# Side-chain replacements in a nanobody against AfsQ1

The target was the transcriptional regulatory protein AfsQ1 from Chloroflexota, possibly a single domain of it, and the binder was a nanobody (VHH). All structures and binding outcomes here were computed, and none was measured experimentally.

Target sequence: MILAKRRIFVIEDDMPARAVMQAFLEQAGATVGFDRWGRDTTERLRTFAPVDVLLLDLMLPNGVTGFEIFAEIRAAPEFSNLPIIAVSAMDRDLALPLTRSQGFAGFIPKPIQMRSFARQVAKILSGGQVWGDYD

Starting design: EVQLVESGGGVVQPGGSLRLSCAASGFTISSNLMYWYRQAAGIERELIASIYAFGITQYVDSVKGRFTISRDNSENTMYLQMNSLRAEDTGLYYCATLRRDRGKFQLVWGQGTLVTVSS

Backbone model:
Amino acid sequence: MILAKRRIFVIEDDMPARAVMQAFLEQAGATVGFDRWGRDTTERLRTFAPVDVLLLDLMLPNGVTGFEIFAEIRAAPEFSNLPIIAVSAMDRDLALPLTRSQGFAGFIPKPIQMRSFARQVAKILSGGQVWGDYD
Amino acid sequence: EVQLVESGGGVVQPGGSLRLSCAASGFTISSNLMYWYRQAAGIERELIASIYAFGITQYVDSVKGRFTISRDNSENTMYLQMNSLRAEDTGLYYCATLRRDRGKFQLVWGQGTLVTVSS
């Protein structure tokens, strides 16, 4: 399994989308934790730790963005090197410069693709580049 | 309605300093993502600095250590302090904010202010 023994945390407010992501990742061998939006995210990450990667939606409810959540998580020293992947329906041309400049490890557009999603995450975890392409 | 108005551009010698202002109306800058972009002649706009809701800042390498983004919430104004200016910093400087419009996010731009670094 391409994600065997990986511990993946998902921040996604939409319950159907979260369930689909969880199913794809678990089918690939990952242990998955999740949260709906961001108020307690750092504490939930601490409870879930160790964490190999955070999957973060850029478009969260009530005007909250993944950019603010990213900044909050990076303020915690224990997560300074945590790879954070944007998984979002945000327009690619808008999202790519913003996510690259903030230091996201990659960008995966929604809707996620069953054939490639787990491979995209695994590629990023192995140091590869995924920025809005399907492979 | 959301508006951004840049000011403070001008002509300066290499090594000089300028402070750009971005006056915002129609929203509160303290609760929104704010950005500075620049555009040199013949080049696409490039993101150079960001400030987030909690005052966390990010810079591209070419300006890091020389430029400082900040904001004054009481004046609803963002600033870019530019020190140690170089000829390659010449360009049109825009402020921008990320806004939701009919379920999509997009950048809203000011009109830009010109910075010319020349001897």

Residues are numbered sequentially along each chain, not by an antibody scheme.

The starting design sat against a largely hydrophobic patch of helices and loops. From CDR1, L33 packed on target F67 and E68, and Y35 on target L98. Framework L47 lay against target S101. From CDR2, Y52 met target F67 and Q102, and I56 met target A71. In CDR3, the binder's own L98 rested on target F67 and L94, F105 covered target M59, T65 and M90, and L107 leaned on target L94. This design was the first lead, and every replacement below was made in the binder.

## 1. Y52S

The predicted outcome of Y52S for engagement of the target was a loss. The CDR2 tyrosine had packed against target F67 and Q102, whereas the serine design could not be placed reliably. Serine keeps a hydroxyl but lacks the ring, which probably supplied useful packing surface. The starting design remained the current lead.

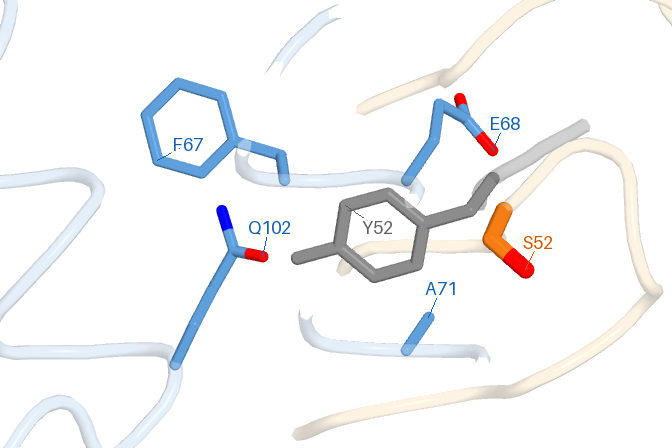
Y52S, with the old side chain in gray, the new one in orange and target F67, E68, A71 and Q102 in blue. Dashes in these pictures mark polar contacts in a single prediction; only those that persist from model to model count as bonds in the text.

## 2. Y52Q

When the binder carried Y52Q, its predicted affinity fell sharply. No dependable binding geometry emerged. Glutamine reaches farther than serine and can form hydrogen bonds, but its flexible, polar side chain was apparently a poor substitute for a ring beside target F67. Y52 was kept.

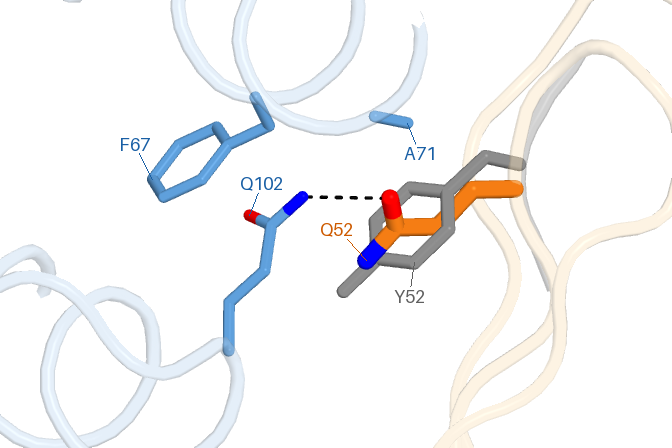
Y52Q beside target F67, A71 and Q102.

## 3. Y52K

The Y52K replacement greatly reduced modelled affinity. The binder's position became uncertain, so no lysine contacts could be assigned. Losing the aromatic packing on target F67 and bringing a charge near that nonpolar residue may both have been costly. The current lead stood.

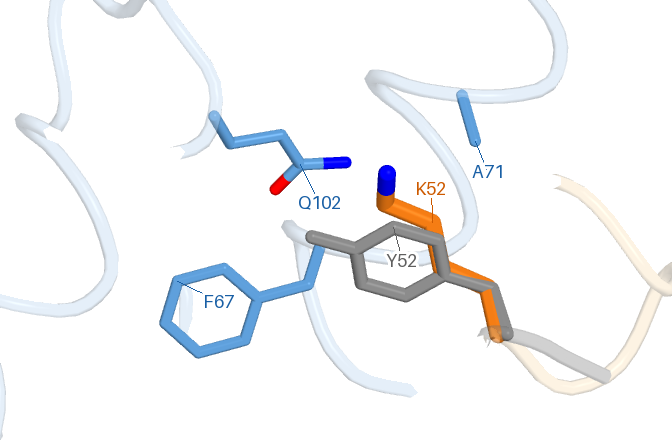
Y52K laid onto the earlier design's pose, with target F67, A71 and Q102.

## 4. Y35N/F105Y

The computed outcome of Y35N/F105Y was a large loss of binding. Y35 had rested on target L98, and F105 on target M59, T65 and M90, but the new design found no convincing fit. Asparagine removed a ring from CDR1, while tyrosine added a hydroxyl in CDR3. This design alone could not separate their effects, and it was dropped.

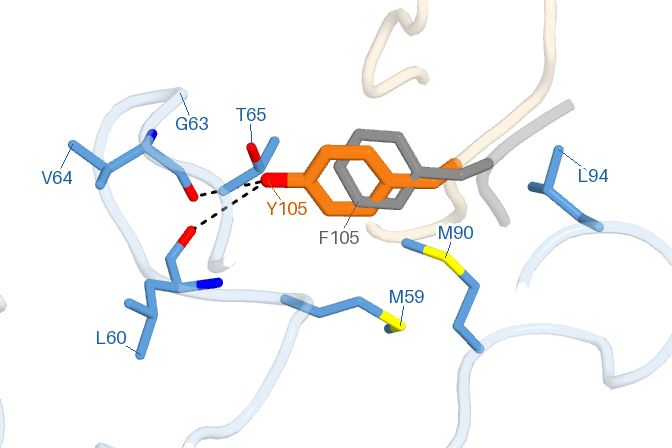
The F105Y replacement among target residues including M59, T65 and M90.

## 5. Y52R

With Y52R, the binder's expected affinity fell steeply. The complex was too uncertain to show what replaced the tyrosine's contacts with target F67 and Q102. Arginine ends in a flat group, but one that is charged and flexibly tethered, and it seemed as ill suited here as lysine. Tyrosine stayed.

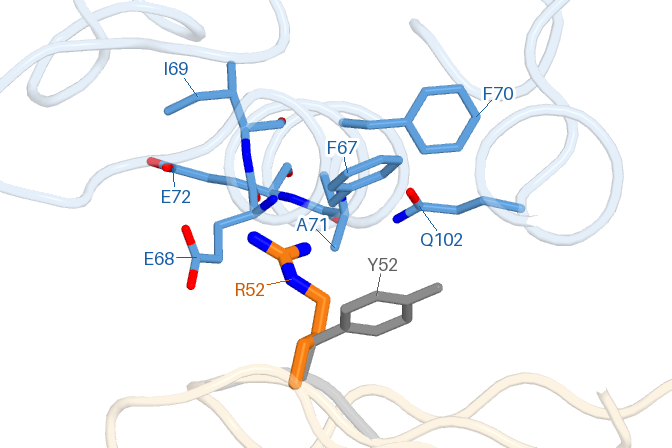
Y52R laid onto the earlier design's pose, with target F67 through E72 and Q102.

## 6. L98V

The L98V replacement strongly reduced predicted affinity. Binder L98 had bridged target F67 and L94, and the valine design had no well-defined placement. Valine is also hydrophobic but is a carbon shorter and branches nearer the backbone, which suggested that reach and shape mattered here. Leucine was retained.

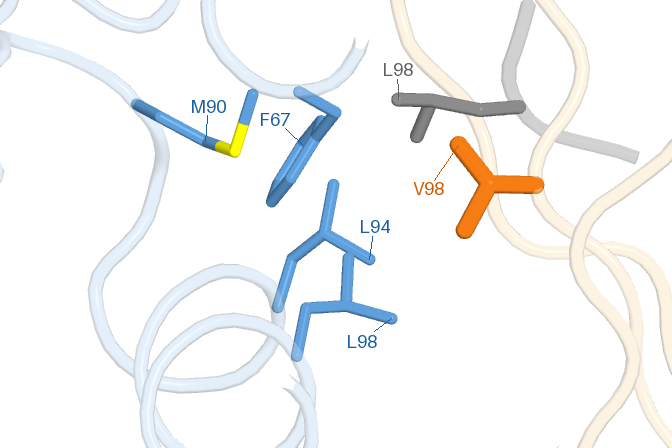
Binder L98V with target F67, M90, L94 and L98.

## 7. L107Y

For L107Y, the modelled outcome was a large loss of engagement. Leucine had lain against target L94, while the tyrosine design gave no trustworthy arrangement. A bulky, rigid ring with a polar tip may have been hard to accommodate in this part of CDR3. The current lead was unchanged.

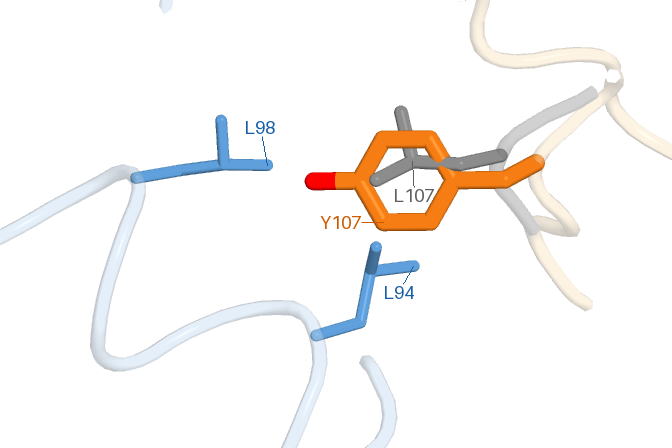
L107Y near target L94 and L98.

## 8. L98D/L107R

When the binder carried L98D/L107R, its computed affinity fell heavily. Both leucines had touched target L94, with binder L98 also reaching target F67, and the new contacts could not be established. Burying charged groups against nonpolar residues strips them of water with little compensation, a plausible penalty for either replacement. Neither was kept.

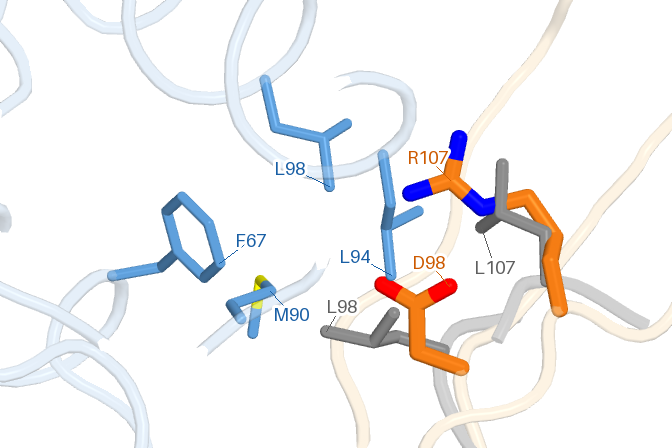
Binder L98D/L107R laid onto the earlier design's pose, with target F67, M90, L94 and L98.

## 9. Q106L

The Q106L replacement was about neutral for predicted affinity. Glutamine at this CDR3 position only grazed target L94, and leucine did likewise. The added hydrophobic surface presumably had little to pack against, and Q106 stayed.

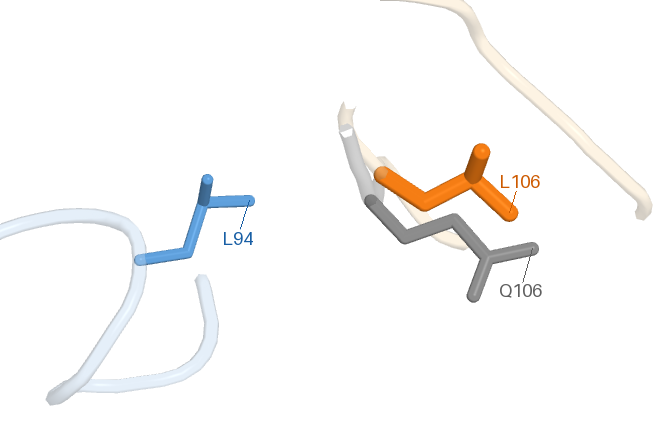
Q106L near target L94.

## 10. L107I

The expected outcome of L107I for binding was essentially no change. Isoleucine packed on target L94 as leucine had. Together with the tyrosine result, this suggested that the position suited a medium-sized aliphatic side chain with either branching pattern. The current lead kept leucine.

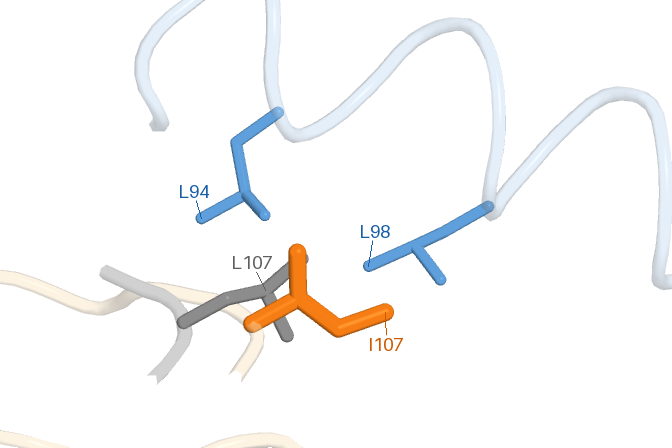
L107I with target L94 and L98.

## 11. F105Y

With F105Y alone, the binder's predicted affinity rose. Tyrosine preserved the packing on target M59, T65 and M90, and elsewhere binder F54 came to rest on target E72. No hydrogen bond appeared for the new hydroxyl, so the local contacts did not explain the gain, though a subtle shift in seating may have contributed.

The result also pointed to Y35N as the likely source of the loss in design 4. The F105Y design became the current lead.

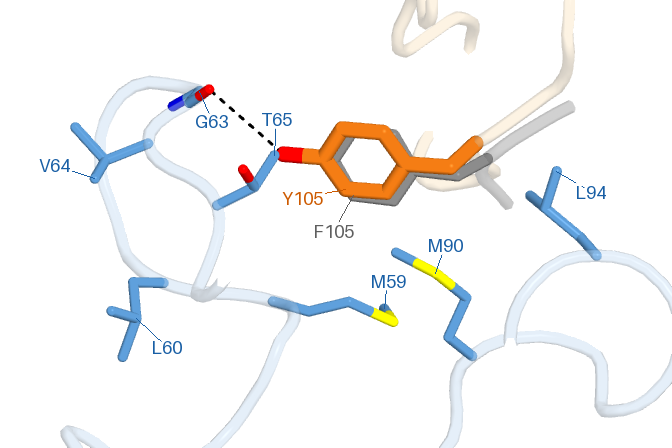
F105Y with target M59, L60, G63, V64, T65, M90 and L94.

## 12. A53R/F54S

The A53R/F54S replacements enhanced modelled affinity. In CDR2, A53 had made no lasting contact, whereas arginine packed along target E68, formed a salt bridge with it and hydrogen-bonded to the backbone of target G63. Serine gave up the contact of F54 with target E72 and made no steady one of its own. Binder Q58 also gained a hydrogen bond to the backbone of target Q102, while Y52 stopped packing on that residue.

A long, positive side chain reaching both an acidic residue and the adjacent loop offered a reasonable explanation, although neither replacement was tested alone. Both joined F105Y in the current lead.

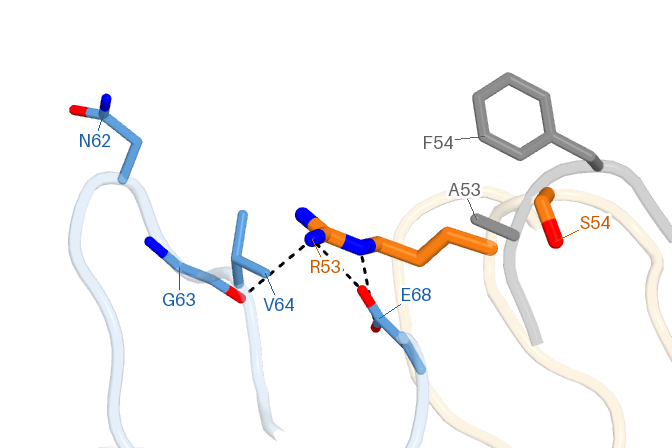
A53R/F54S, with the old binder laid onto the new pose, beside target N62, G63, V64 and E68.

## 13. L33R/L98Y

The predicted outcome of L33R/L98Y was a large loss of engagement. Both binder leucines had pressed on target F67, with L33 also meeting target E68 and L98 meeting target L94. The new design could not be positioned with confidence. A charge at 33 or extra bulk at 98 could have disrupted the packing around target F67, and the pair was discarded.

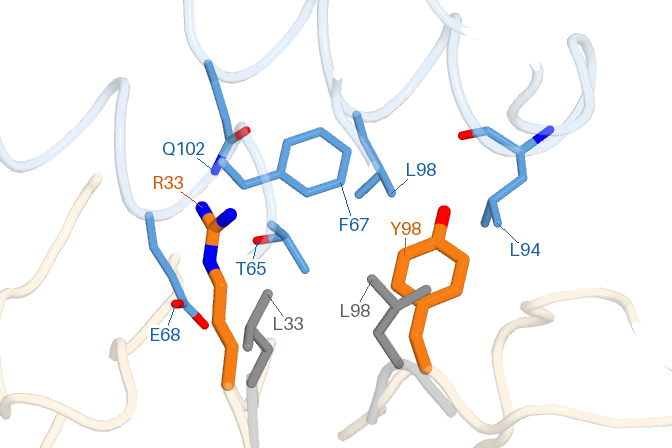
Binder L33R/L98Y laid onto the earlier design's pose, with target residues including F67, E68 and L94.

## 14. R53K

When the binder carried R53K, its computed affinity held roughly steady. Lysine reproduced the packing and salt bridge with target E68 and the hydrogen bond to the target G63 backbone, and binder Y52 regained its packing on target Q102. Length and positive charge therefore appeared more important than the particular end group. R53 stayed in the current lead.

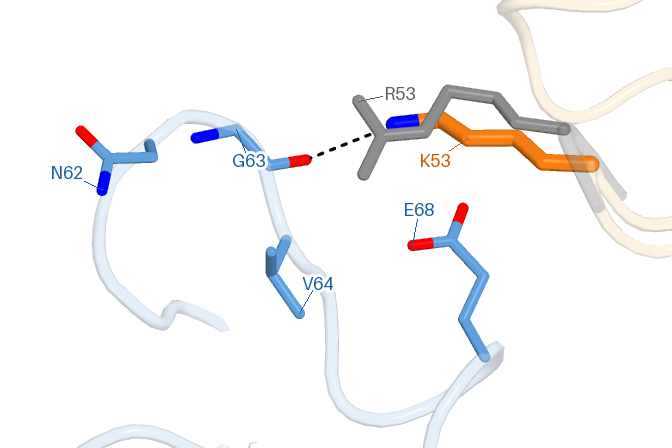
R53K beside target N62, G63, V64 and E68.

## 15. L33I

The L33I replacement enhanced predicted affinity. Both isomers packed on target F67 and E68, so the contact partners alone did not explain the difference. Isoleucine branches closer to the backbone and may have fitted this surface more snugly or steadied CDR1. It was carried forward with A53R, F54S and F105Y.

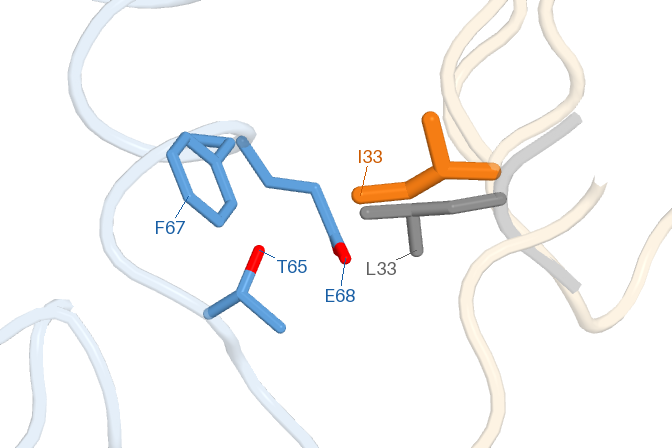
L33I with target T65, F67 and E68.

## 16. R102S

The modelled outcome of R102S for binding was no appreciable change. Neither arginine nor serine at this CDR3 position held a consistent contact with the target, which probably explained why removing the charge mattered so little. The replacement was not adopted.

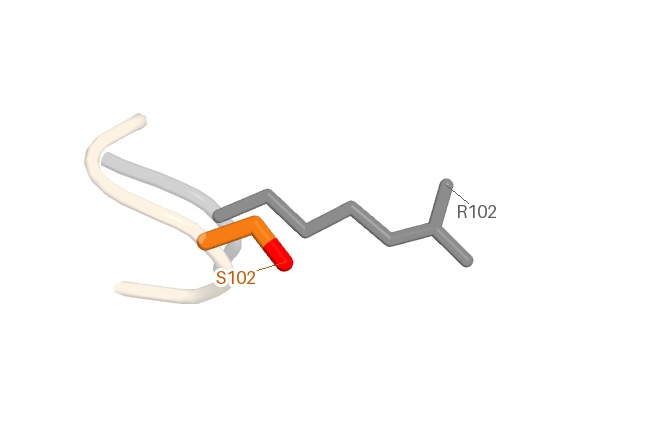
Binder R102S, with no target residue close enough to be drawn.

## 17. Y52P/L98V

With Y52P/L98V, the binder's expected affinity fell sharply. In the current lead, Y52 packed on target F67, E68 and A71 and hydrogen-bonded to target Q102. Proline retained only the A71 contact. Valine still touched target F67 but met target L98 in place of L94.

The surrounding interface also shifted. Binder Y35 left target L98 to pack on and hydrogen-bond with target Q102, the I33 backbone gained a hydrogen bond to target E68, and I56 lost target A71. The new bonds apparently did not make up for the lost contacts. L98V had already been damaging alone, so proline's share was uncertain, and neither was kept.

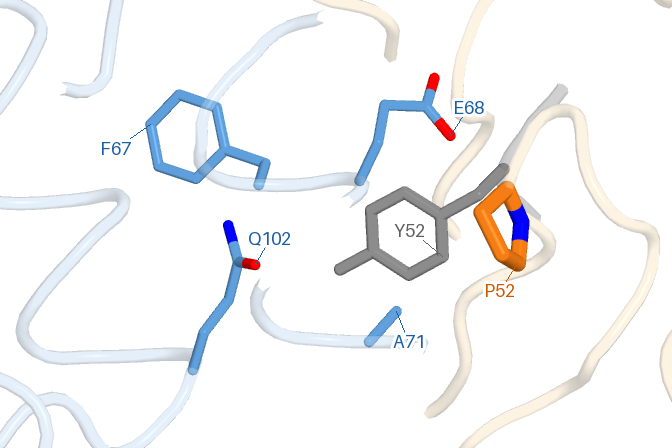
The Y52P replacement with target F67, E68, A71 and Q102.

## 18. Y52H/G103I

The Y52H/G103I replacements reduced predicted affinity. Histidine packed only on target A71, losing the tyrosine's contacts with target F67 and E68 and its hydrogen bond to target Q102. In CDR3, isoleucine merely brushed target M59, as glycine had. The smaller, more polar ring seemed the likelier cause, though lost glycine flexibility could not be excluded. The current lead stood.

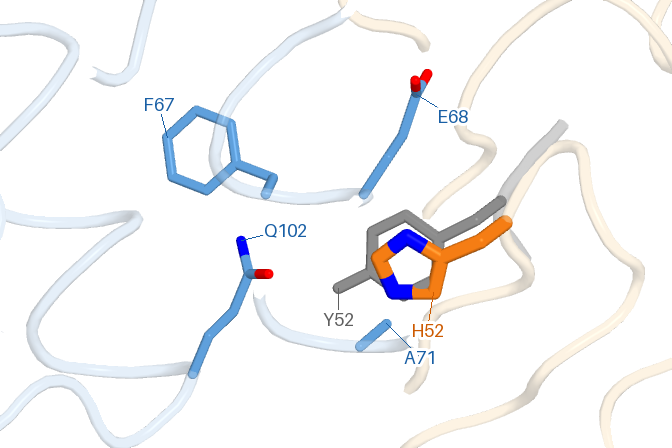
The Y52H replacement with target F67, E68, A71 and Q102.

## The final design and what the target favored

The best design came from design 15 and carried L33I/A53R/F54S/F105Y. Its predicted binding was far better than that of the starting design, and its interface was modelled with confidence.

Final design: EVQLVESGGGVVQPGGSLRLSCAASGFTISSNIMYWYRQAAGIERELIASIYRSGITQYVDSVKGRFTISRDNSENTMYLQMNSLRAEDTGLYYCATLRRDRGKYQLVWGQGTLVTVSS

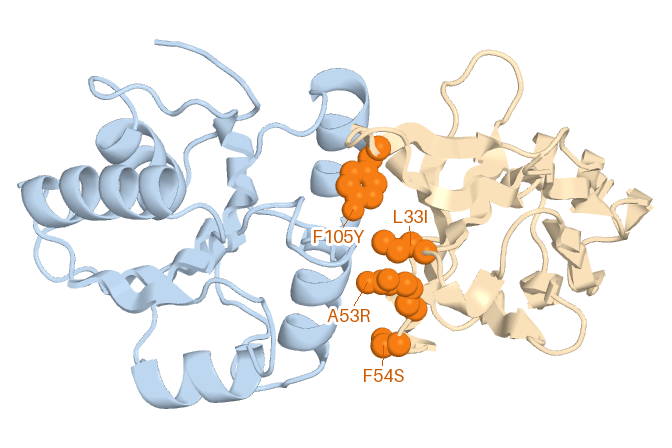
The whole final complex, with the target in pale blue, the binder in pale orange and side chains that differ from the start as orange spheres.

The predictions favored closely fitted hydrophobic packing around target F67, L94 and L98. On the binder, that meant isoleucine over leucine at 33, leucine at 98, leucine or isoleucine at 107, and probably tyrosine at 35. At 52, tyrosine outperformed every alternative tried, combining broad packing with a hydrogen bond to target Q102. At 105, tyrosine was preferred to phenylalanine against target M59, T65 and M90.

Beside that core, the predictions favored arginine or lysine at 53, tested with serine at 54, to reach target E68 and the G63 backbone. Binder L47 on target S101, I56 on target A71 and E72, and Q58 hydrogen-bonded to target Q102 completed the interface but were never varied. The replacements at binder 102 and 106 made little difference.

The predictions argued against removing the tyrosine at 52, shortening the leucine at 98 or placing a bulky ring at 107. Every design that put a charge at 33, 52, 98 or 107 also fared far worse, though some carried paired replacements. Positive charge was favored where it had an acidic partner beside the hydrophobic patch.